The binder covered a largely hydrophobic patch on human retinol-binding protein 1, where a short helix lies beside a loop bearing a phenylalanine, with several basic side chains along the rim. All structures and effects on binding described here came from computational prediction, and none was measured in a laboratory.

Target sequence: MPVDFTGYWKMLVNENFEEYLRALDVNVALRKIANLLKPDKEIVQDGDHMIIRTLSTFRNYIMDFQVGKEFEEDLTGIDDRKCMTTVSWDGDKLQCVQKGEKEGRGWTQWIEGDELHLEMRVEGVVCKQVFKKVQ

Starting binder, a helical miniprotein of 94 residues: EDLLEALVKLLKEVKKLAKPELLKKAKEYAKKNPDKFKKAVKELIEEVAKRYKNPEEIEKALDLIIDILKKYGFSNEEVEIGFIGFAEYLAELQ

Backbone model:
Amino acid sequence: MPVDFTGYWKMLVNENFEEYLRALDVNVALRKIANLLKPDKEIVQDGDHMIIRTLSTFRNYIMDFQVGKEFEEDLTGIDDRKCMTTVSWDGDKLQCVQKGEKEGRGWTQWIEGDELHLEMRVEGVVCKQVFKKVQ
Amino acid sequence: EDLLEALVKLLKEVKKLAKPELLKKAKEYAKKNPDKFKKAVKELIEEVAKRYKNPEEIEKALDLIIDILKKYGFSNEEVEIGFIGFAEYLAELQ
């Protein structure tokens, strides 16, 4: 059985997020605000069904999907694109491919002890986030 | 368009995306802290206009806005409130 991401996670590290958003053509005012935020992650994992909630005072973003099953991801409020997205297991890591206009868009998520690690990628730009489990 | 018009457009887009709760907090903050808010807004307008004219300088203008808000004691979380309040003030000047 793969790792269980279920929990409530608070942000510790957010590296290169503004450049990641720039590569997504996010407007500069939104990039500046987003880079000041420390969103929480609330994850519920039930087998291959996964709900990932990214929660902040500014705006929430919710992913609700089945691992291994392609779905249309609506990125309204981020870069306002739609992607054909698949999340798969790669050992103990989740690998996400977001197929659409931007090349190389996706992310990898894994656990190291009580830390949730997230690497987001788009067009060669990499953003690294780390969260600490609090529940 | 000049720099301030470009700022108004961008901050209106930020306002559209913000949670209703954040918008309410911004209005409440401005009502409870009128002198602090007025001083911050006056300085934002004066310093931005003094330094920047071209829309191409908008990123530098936004960085200056953040610095001035922090100078007036806005925490990182309160900077969101400051942006919304500034956007509303600029819209009223139109």
């Amino acid at each position: 059985m793969p790792v269980d991401f279920t929990g409530y996670w608070k942000m510790l590290v957010n590296e290169n997020f503004e450049e990641y958003l720039r590569a997504l053509d996010v407007n500069v005012a939104l990039r500046k605000i987003a880079n000041l935020l420390k969103p929480d992650k609330e994850i519920v994992q039930d087998g291959d069904h996964m709900i990932i909630r990214t929660l902040s005072t500014f705006r929430n973003y919710i992913m609700d999907f089945q691992v291994g099953k392609e779905f249309e991801e609506d990125l309204t409020g981020i870069d306002d694109r739609k992607c054909m997205t698949t999340v798969s297991w790669d050992g103990d890591k989740l690998q996400c491919v977001q197929k659409g206009e931007k090349e190389g868009r996706g992310w990898t998520q894994w656990i190291e002890g009580d830390e949730l690690h997230l690497e987001m990628r788009v067009e060669g730009v990499v953003c690294k986030q780390v969260f600490k489990k609090v529940q | 368009e000049d720099l301030l018009e470009a700022l108004v457009k961008l901050l209106k887009e930020v306002k559209k995306l913000a949670k209703p709760e954040l918008l309410k907090k911004a209005k409440e903050y401005a009502k409870k802290n009128p002198d602090k808010f007025k001083k911050a807004v006056k300085e934002l307008i004066e310093e931005v206009a003094k330094r920047y004219k071209n829309p191409e300088e908008i990123e530098k203008a936004l960085d200056l806005i953040i610095d001035i808000l922090k100078k007036y004691g806005f925490s990182n979380e309160e900077v969101e409130i400051g942006f919304i309040g500034f956007a509303e003030y600029l819209a009223e000047l139109q």

Binder helix 1 lay across target A29, L30 and I33, and the loop after it ran along target F58. Helix 4 faced target V28 and K32, while helix 5 met target I33, L36 and L37. Each mutant was built on the best design up to that point, the working design, and compared with it.

## Mutant 1: position 22

The first mutation was L to D at position 22, where the helix 2 leucine rested against target F58. The predicted loss was large, and the binder could no longer be placed with confidence. A short, charged side chain probably made poor cover for an aromatic ring.

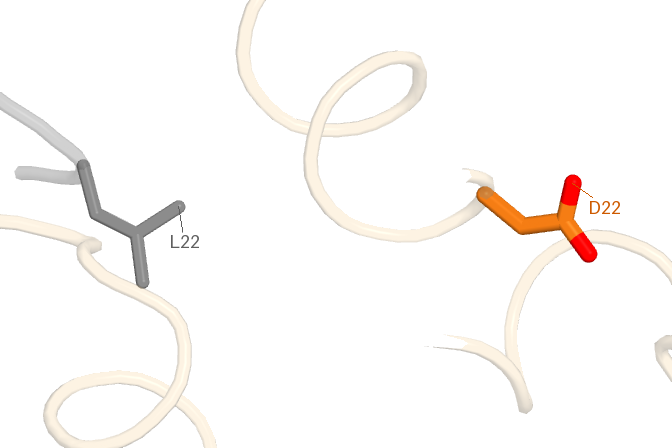
L to D at position 22, with the old binder overlaid on the new pose, the old side chain gray and the new one orange; target residues, blue in other close-ups, are too distant to appear. These views use one predicted model apiece and draw its polar contacts as dashes; the description keeps to bonds found in a majority of the models.

## Mutant 2: positions 58 and 70

Helix 4 received I to F at position 58 and K to F at position 70, whose original residues grazed target V28 and L36, respectively. This mutant scored far below the working design. No reliable binding arrangement emerged, so crowding by one or both rings is only a guess.

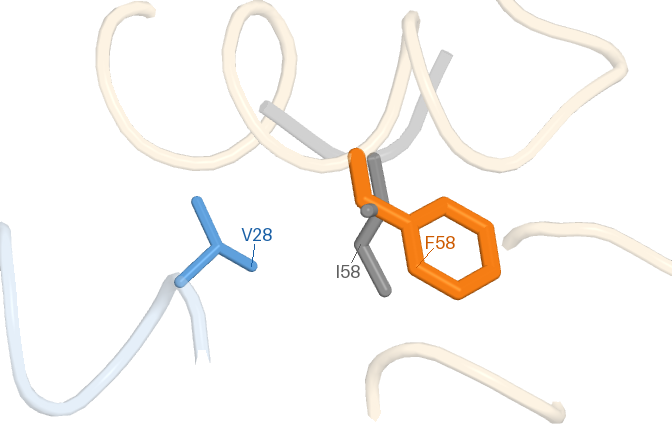
I to F at position 58, beside target V28.

## Mutant 3: positions 44, 68 and 80

L to A at position 44 and I to V at position 68 changed residues without steady target contacts. With them came E to M at position 80, where glutamate touched target L37 and F58 and hydrogen-bonded to T57. The result was a predicted gain, and all three mutations were kept.

Binder M80 gave up the hydrogen bond but reached target I33 as well as L37 and F58, and binder N76 settled against target L36. Methionine plausibly suited these greasy neighbours better than a carboxylate, although its contribution was not isolated.

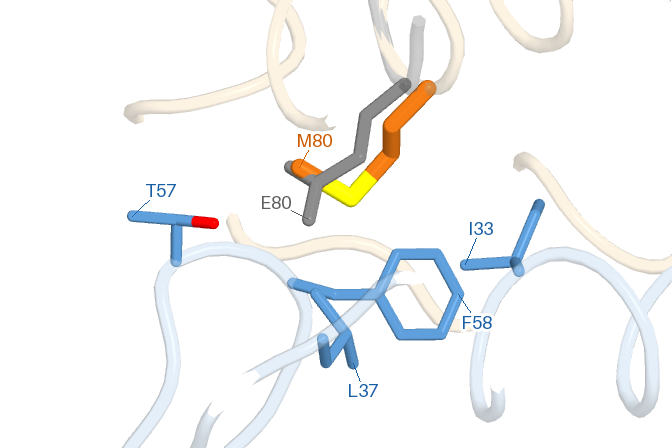
E to M at position 80, among target I33, L37, T57 and F58.

## Mutant 4: positions 22 and 68

L to E at position 22 replaced the leucine against target F58, while V to I at position 68 restored a starting residue outside the interface. The pair scored below the working design.

Binder E22 still touched target F58 and formed a salt bridge with R59, but binder V14 lost target A29 and I33. The ion pair apparently did not repay the cost of placing a charge beside the ring.

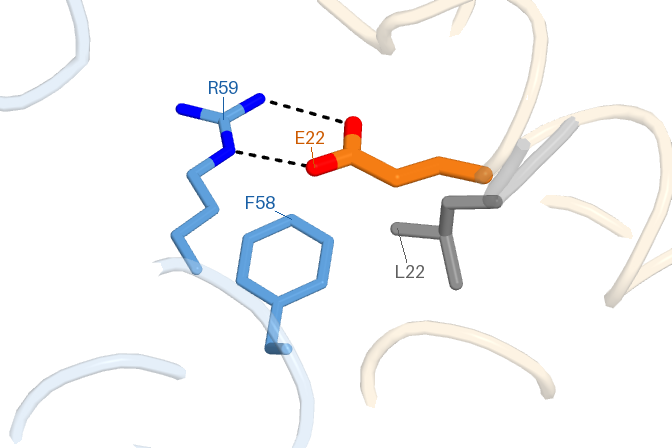
L to E at position 22, near target F58 and R59, with the old binder overlaid on the new pose.

## Mutant 5: position 59

E to D at position 59 shortened a glutamate that formed salt bridges with target R22, R31 and K32, leaned on V28 and K32, and sat near the like-charged E18. A predicted loss followed.

Aspartate kept the salt bridges but stopped packing against target K32, and helix 1 lost contacts with target A29 and I33. Reaching the same partners with a shorter side chain may have shifted the binder.

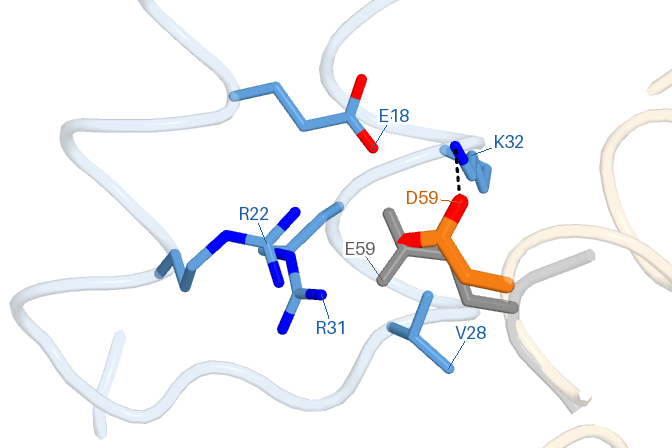
E to D at position 59, with target E18, R22, V28, R31 and K32.

## Mutant 6: positions 10 and 59

Here E to Q at position 59 neutralised that same glutamate, and L to D at position 10 replaced a leucine touching target N27 and A29. The mutant scored about level with the working design and was not adopted.

Binder Q59 lost the salt bridges yet stayed against target V28 and K32. Binder D10 kept target N27 and hydrogen-bonded to the V28 backbone. Reach may matter more than charge at position 59, unless the new hydrogen bond masked a loss.

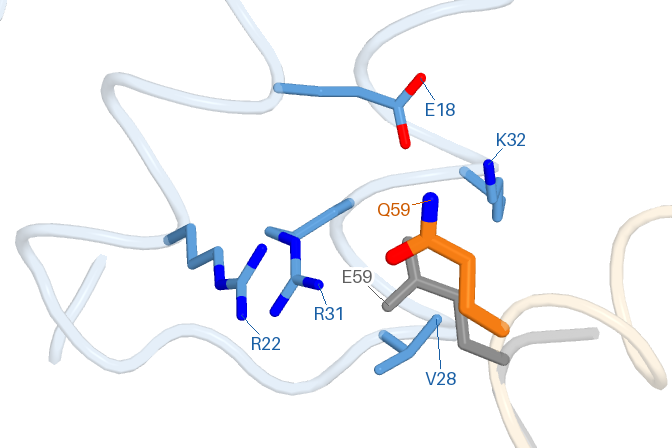
E to Q at position 59, with target E18, R22, V28, R31 and K32.

## Mutant 7: positions 19 and 77

K to L at position 19 was paired with E to N at position 77. The loop lysine lay along target F58 and R59 and hydrogen-bonded to N60 and the backbones of S56 and F58, whereas the glutamate merely brushed target T57. Together the mutations gave a predicted loss.

Binder L19 retained the packing and the backbone bond to target F58, but its side chain could not donate hydrogen bonds to S56 or N60. That was a likely cost, though binder N77, without a steady contact, may have contributed.

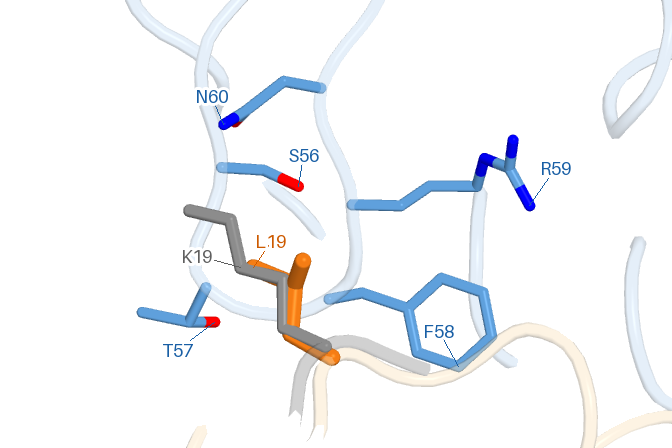
K to L at position 19, along target S56 to N60.

## Mutant 8: positions 17, 22 and 84

This mutant combined L to F at position 17, L to I at position 22 and I to F at position 84. All three original residues met target F58, binder I84 only faintly, and binder L17 also contacted target L30, R59 and G77. The prediction hardly moved, so the working design stayed.

Binder F84 packed against target I33 and F58, while binder F17 lost target L30 and binder I22 only skimmed the target loop. Added and lost packing may have cancelled.

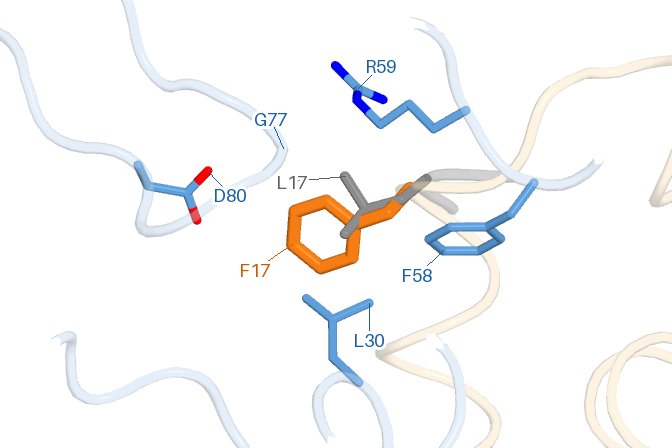
L to F at position 17, with target L30, F58, R59, G77 and D80.

## Mutant 9: positions 63, 64 and 66

Helix 4 took D to R at position 63, L to M at position 64 and I to Y at position 66. Binder D63 had formed a salt bridge with target K32, binder I66 had leaned on that lysine, and binder L64 had no steady partner. There was no clear predicted change, and nothing was kept.

Binder R63 and M64 made no lasting contacts, while Y66 reached target L36, perhaps offsetting the missing salt bridge.

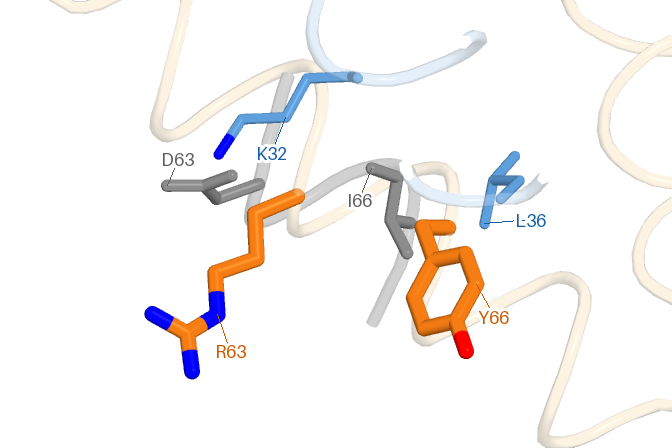
I to Y at position 66 and D to R at position 63, near target K32 and L36.

## Mutant 10: positions 57 and 79

E to D at position 57 altered a loop residue with no steady target contact, and V to I at position 79 enlarged a helix 5 residue touching target L36. The mutant scored above the working design and replaced it.

The contact partners were unchanged, so they do not explain the result. Isoleucine might have fitted target L36 more snugly, or aspartate might have steadied the binder loop.

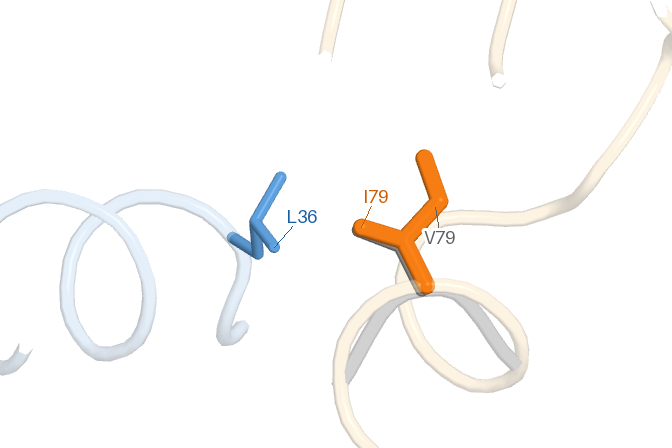
V to I at position 79, beside target L36.

## Mutant 11: positions 17, 63 and 66

L to W at position 17 replaced the leucine against target L30, F58, R59 and G77. D to K at position 63 and I to Q at position 66 changed two partners of target K32. The combination brought a large predicted loss.

Tryptophan extended to target T76 and D80, but the salt bridge from position 63 vanished and binder Q66 made only glancing contact. Loosening around target K32, a shift forced by the bulky indole, or both could have been responsible.

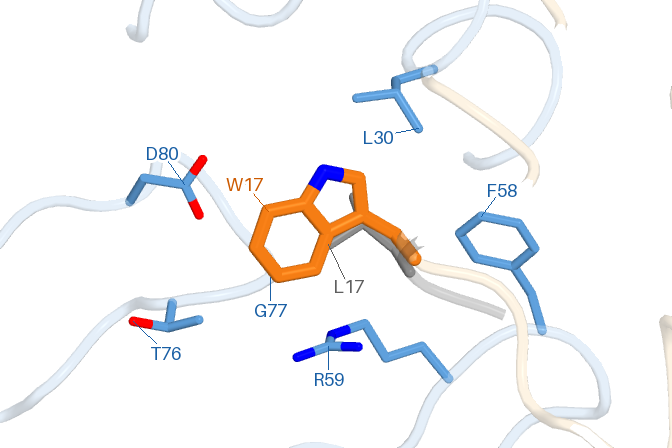
L to W at position 17, among target L30, F58, R59, T76, G77 and D80.

## Mutant 12: position 6

A to L at position 6 enlarged a helix 1 residue that had no steady target contact. It yielded a slight predicted gain and was carried forward.

The leucine made no steady contact either, although binder I58 now rested on target V28. Any benefit was presumably indirect, perhaps through the packing of the binder's own helices.

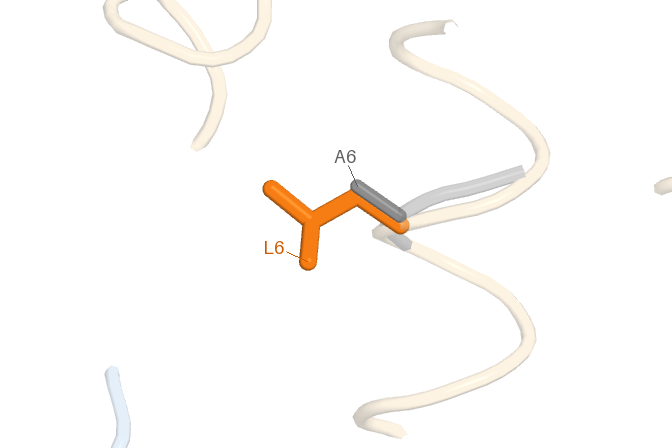
A to L at position 6, with no target residue near enough to draw.

## Mutant 13: position 76

N to E at position 76 replaced a helix 5 asparagine that touched target L36 and hydrogen-bonded to its backbone. This scored below the working design.

Glutamate stayed against target L36 and gained a salt bridge with K38, but lost the hydrogen bond. Unlike a carboxylate, an amide can donate to a backbone carbonyl, which was probably worth more here than the ion pair.

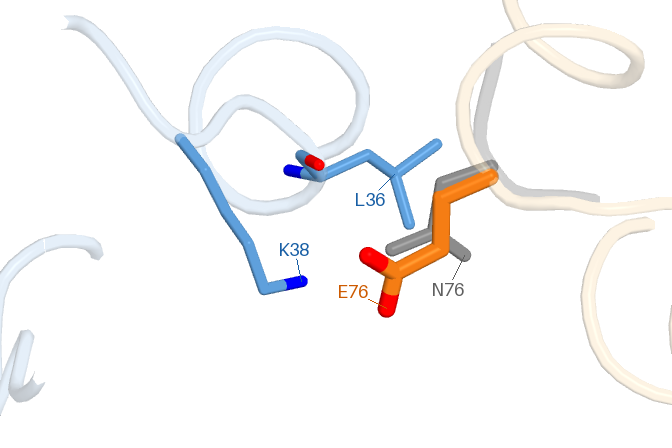
N to E at position 76, with target L36 and K38.

## Mutant 14: position 10

L to A at position 10 trimmed the side chain lying on target N27. The outcome was a predicted loss.

Alanine scarcely reached target N27 and A29, though binder L11 picked up the latter. Since aspartate had preserved the target N27 contact in mutant 6, this position may need reach more than hydrophobicity.

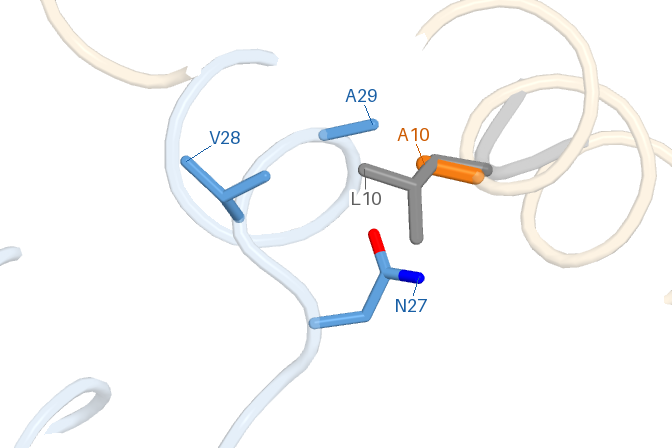
L to A at position 10, near target N27, V28 and A29.

## Mutant 15: positions 11 and 76

L to S at position 11 removed a leucine that lightly touched target A29 and I33, and N to D at position 76 replaced the asparagine bonded to target L36. The working design scored above this mutant.

Like glutamate, binder D76 traded the backbone hydrogen bond for a salt bridge with target K38. Binder S11 had no steady contact, and binder V14 lost target A29 and L30, so either mutation could have contributed.

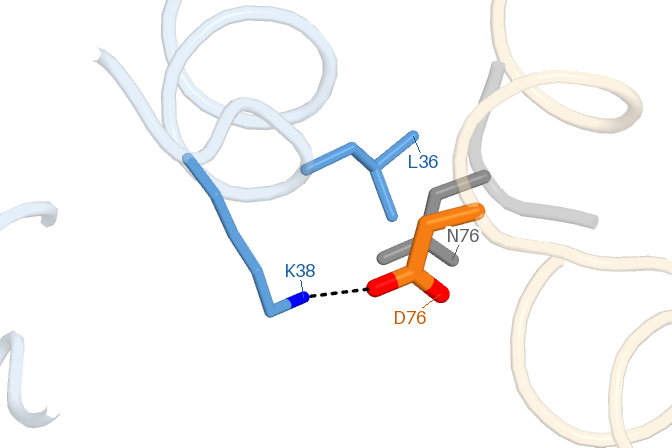
N to D at position 76, with target L36 and K38.

## Mutant 16: positions 18 and 19

A to I at position 18 and K to L at position 19 changed neighbouring loop residues on target F58. The lysine also touched target T57 and hydrogen-bonded to the S56 and F58 backbones. The mutant scored far below the working design.

Both new residues met target F58, but the S56 bond disappeared and binder L17 lost its packing on target L30, F58 and R59. The branched isoleucine may have distorted the loop, compounding the removal of the lysine.

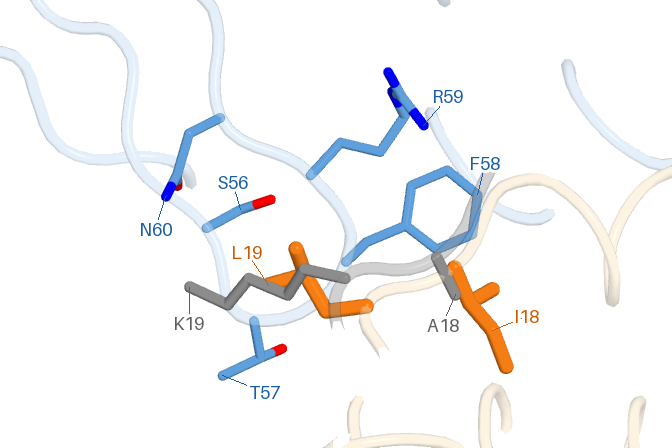
K to L at position 19 and A to I at position 18, along target S56 to N60.

## What the target wants

The best design was mutant 12, which scored far above the start. It carried A to L at position 6, L to A at position 44, E to D at position 57, I to V at position 68, V to I at position 79 and E to M at position 80.

Final sequence: EDLLELLVKLLKEVKKLAKPELLKKAKEYAKKNPDKFKKAVKEAIEEVAKRYKNPEDIEKALDLIIDVLKKYGFSNEEIMIGFIGFAEYLAELQ

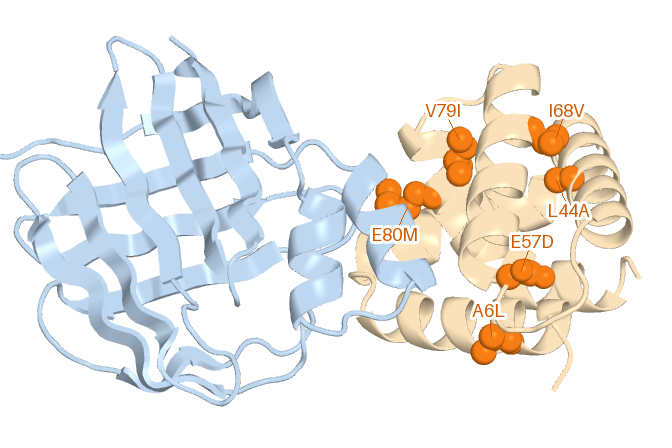
The final complex, with the target pale blue, the binder pale orange and side chains that differ from the start as orange spheres.

The predictions favor a nonpolar centre, with binder V14, L17, L22, I79, M80 and F83 covering target L30, I33, L36, L37 and F58. Around it they favor side chains that hydrogen-bond to the target backbone, namely lysine at position 19 and asparagine at position 76. Positions 10 and 59 appear to need enough length to pack against target N27 and K32, respectively.

They argue against acids at binder positions 22 and 76, even where a new salt bridge forms. Less certainly, because those mutations came in combinations, they also discourage extra bulk at positions 18, 58 and 70, tryptophan at position 17, and stripping away the contacts around target K32.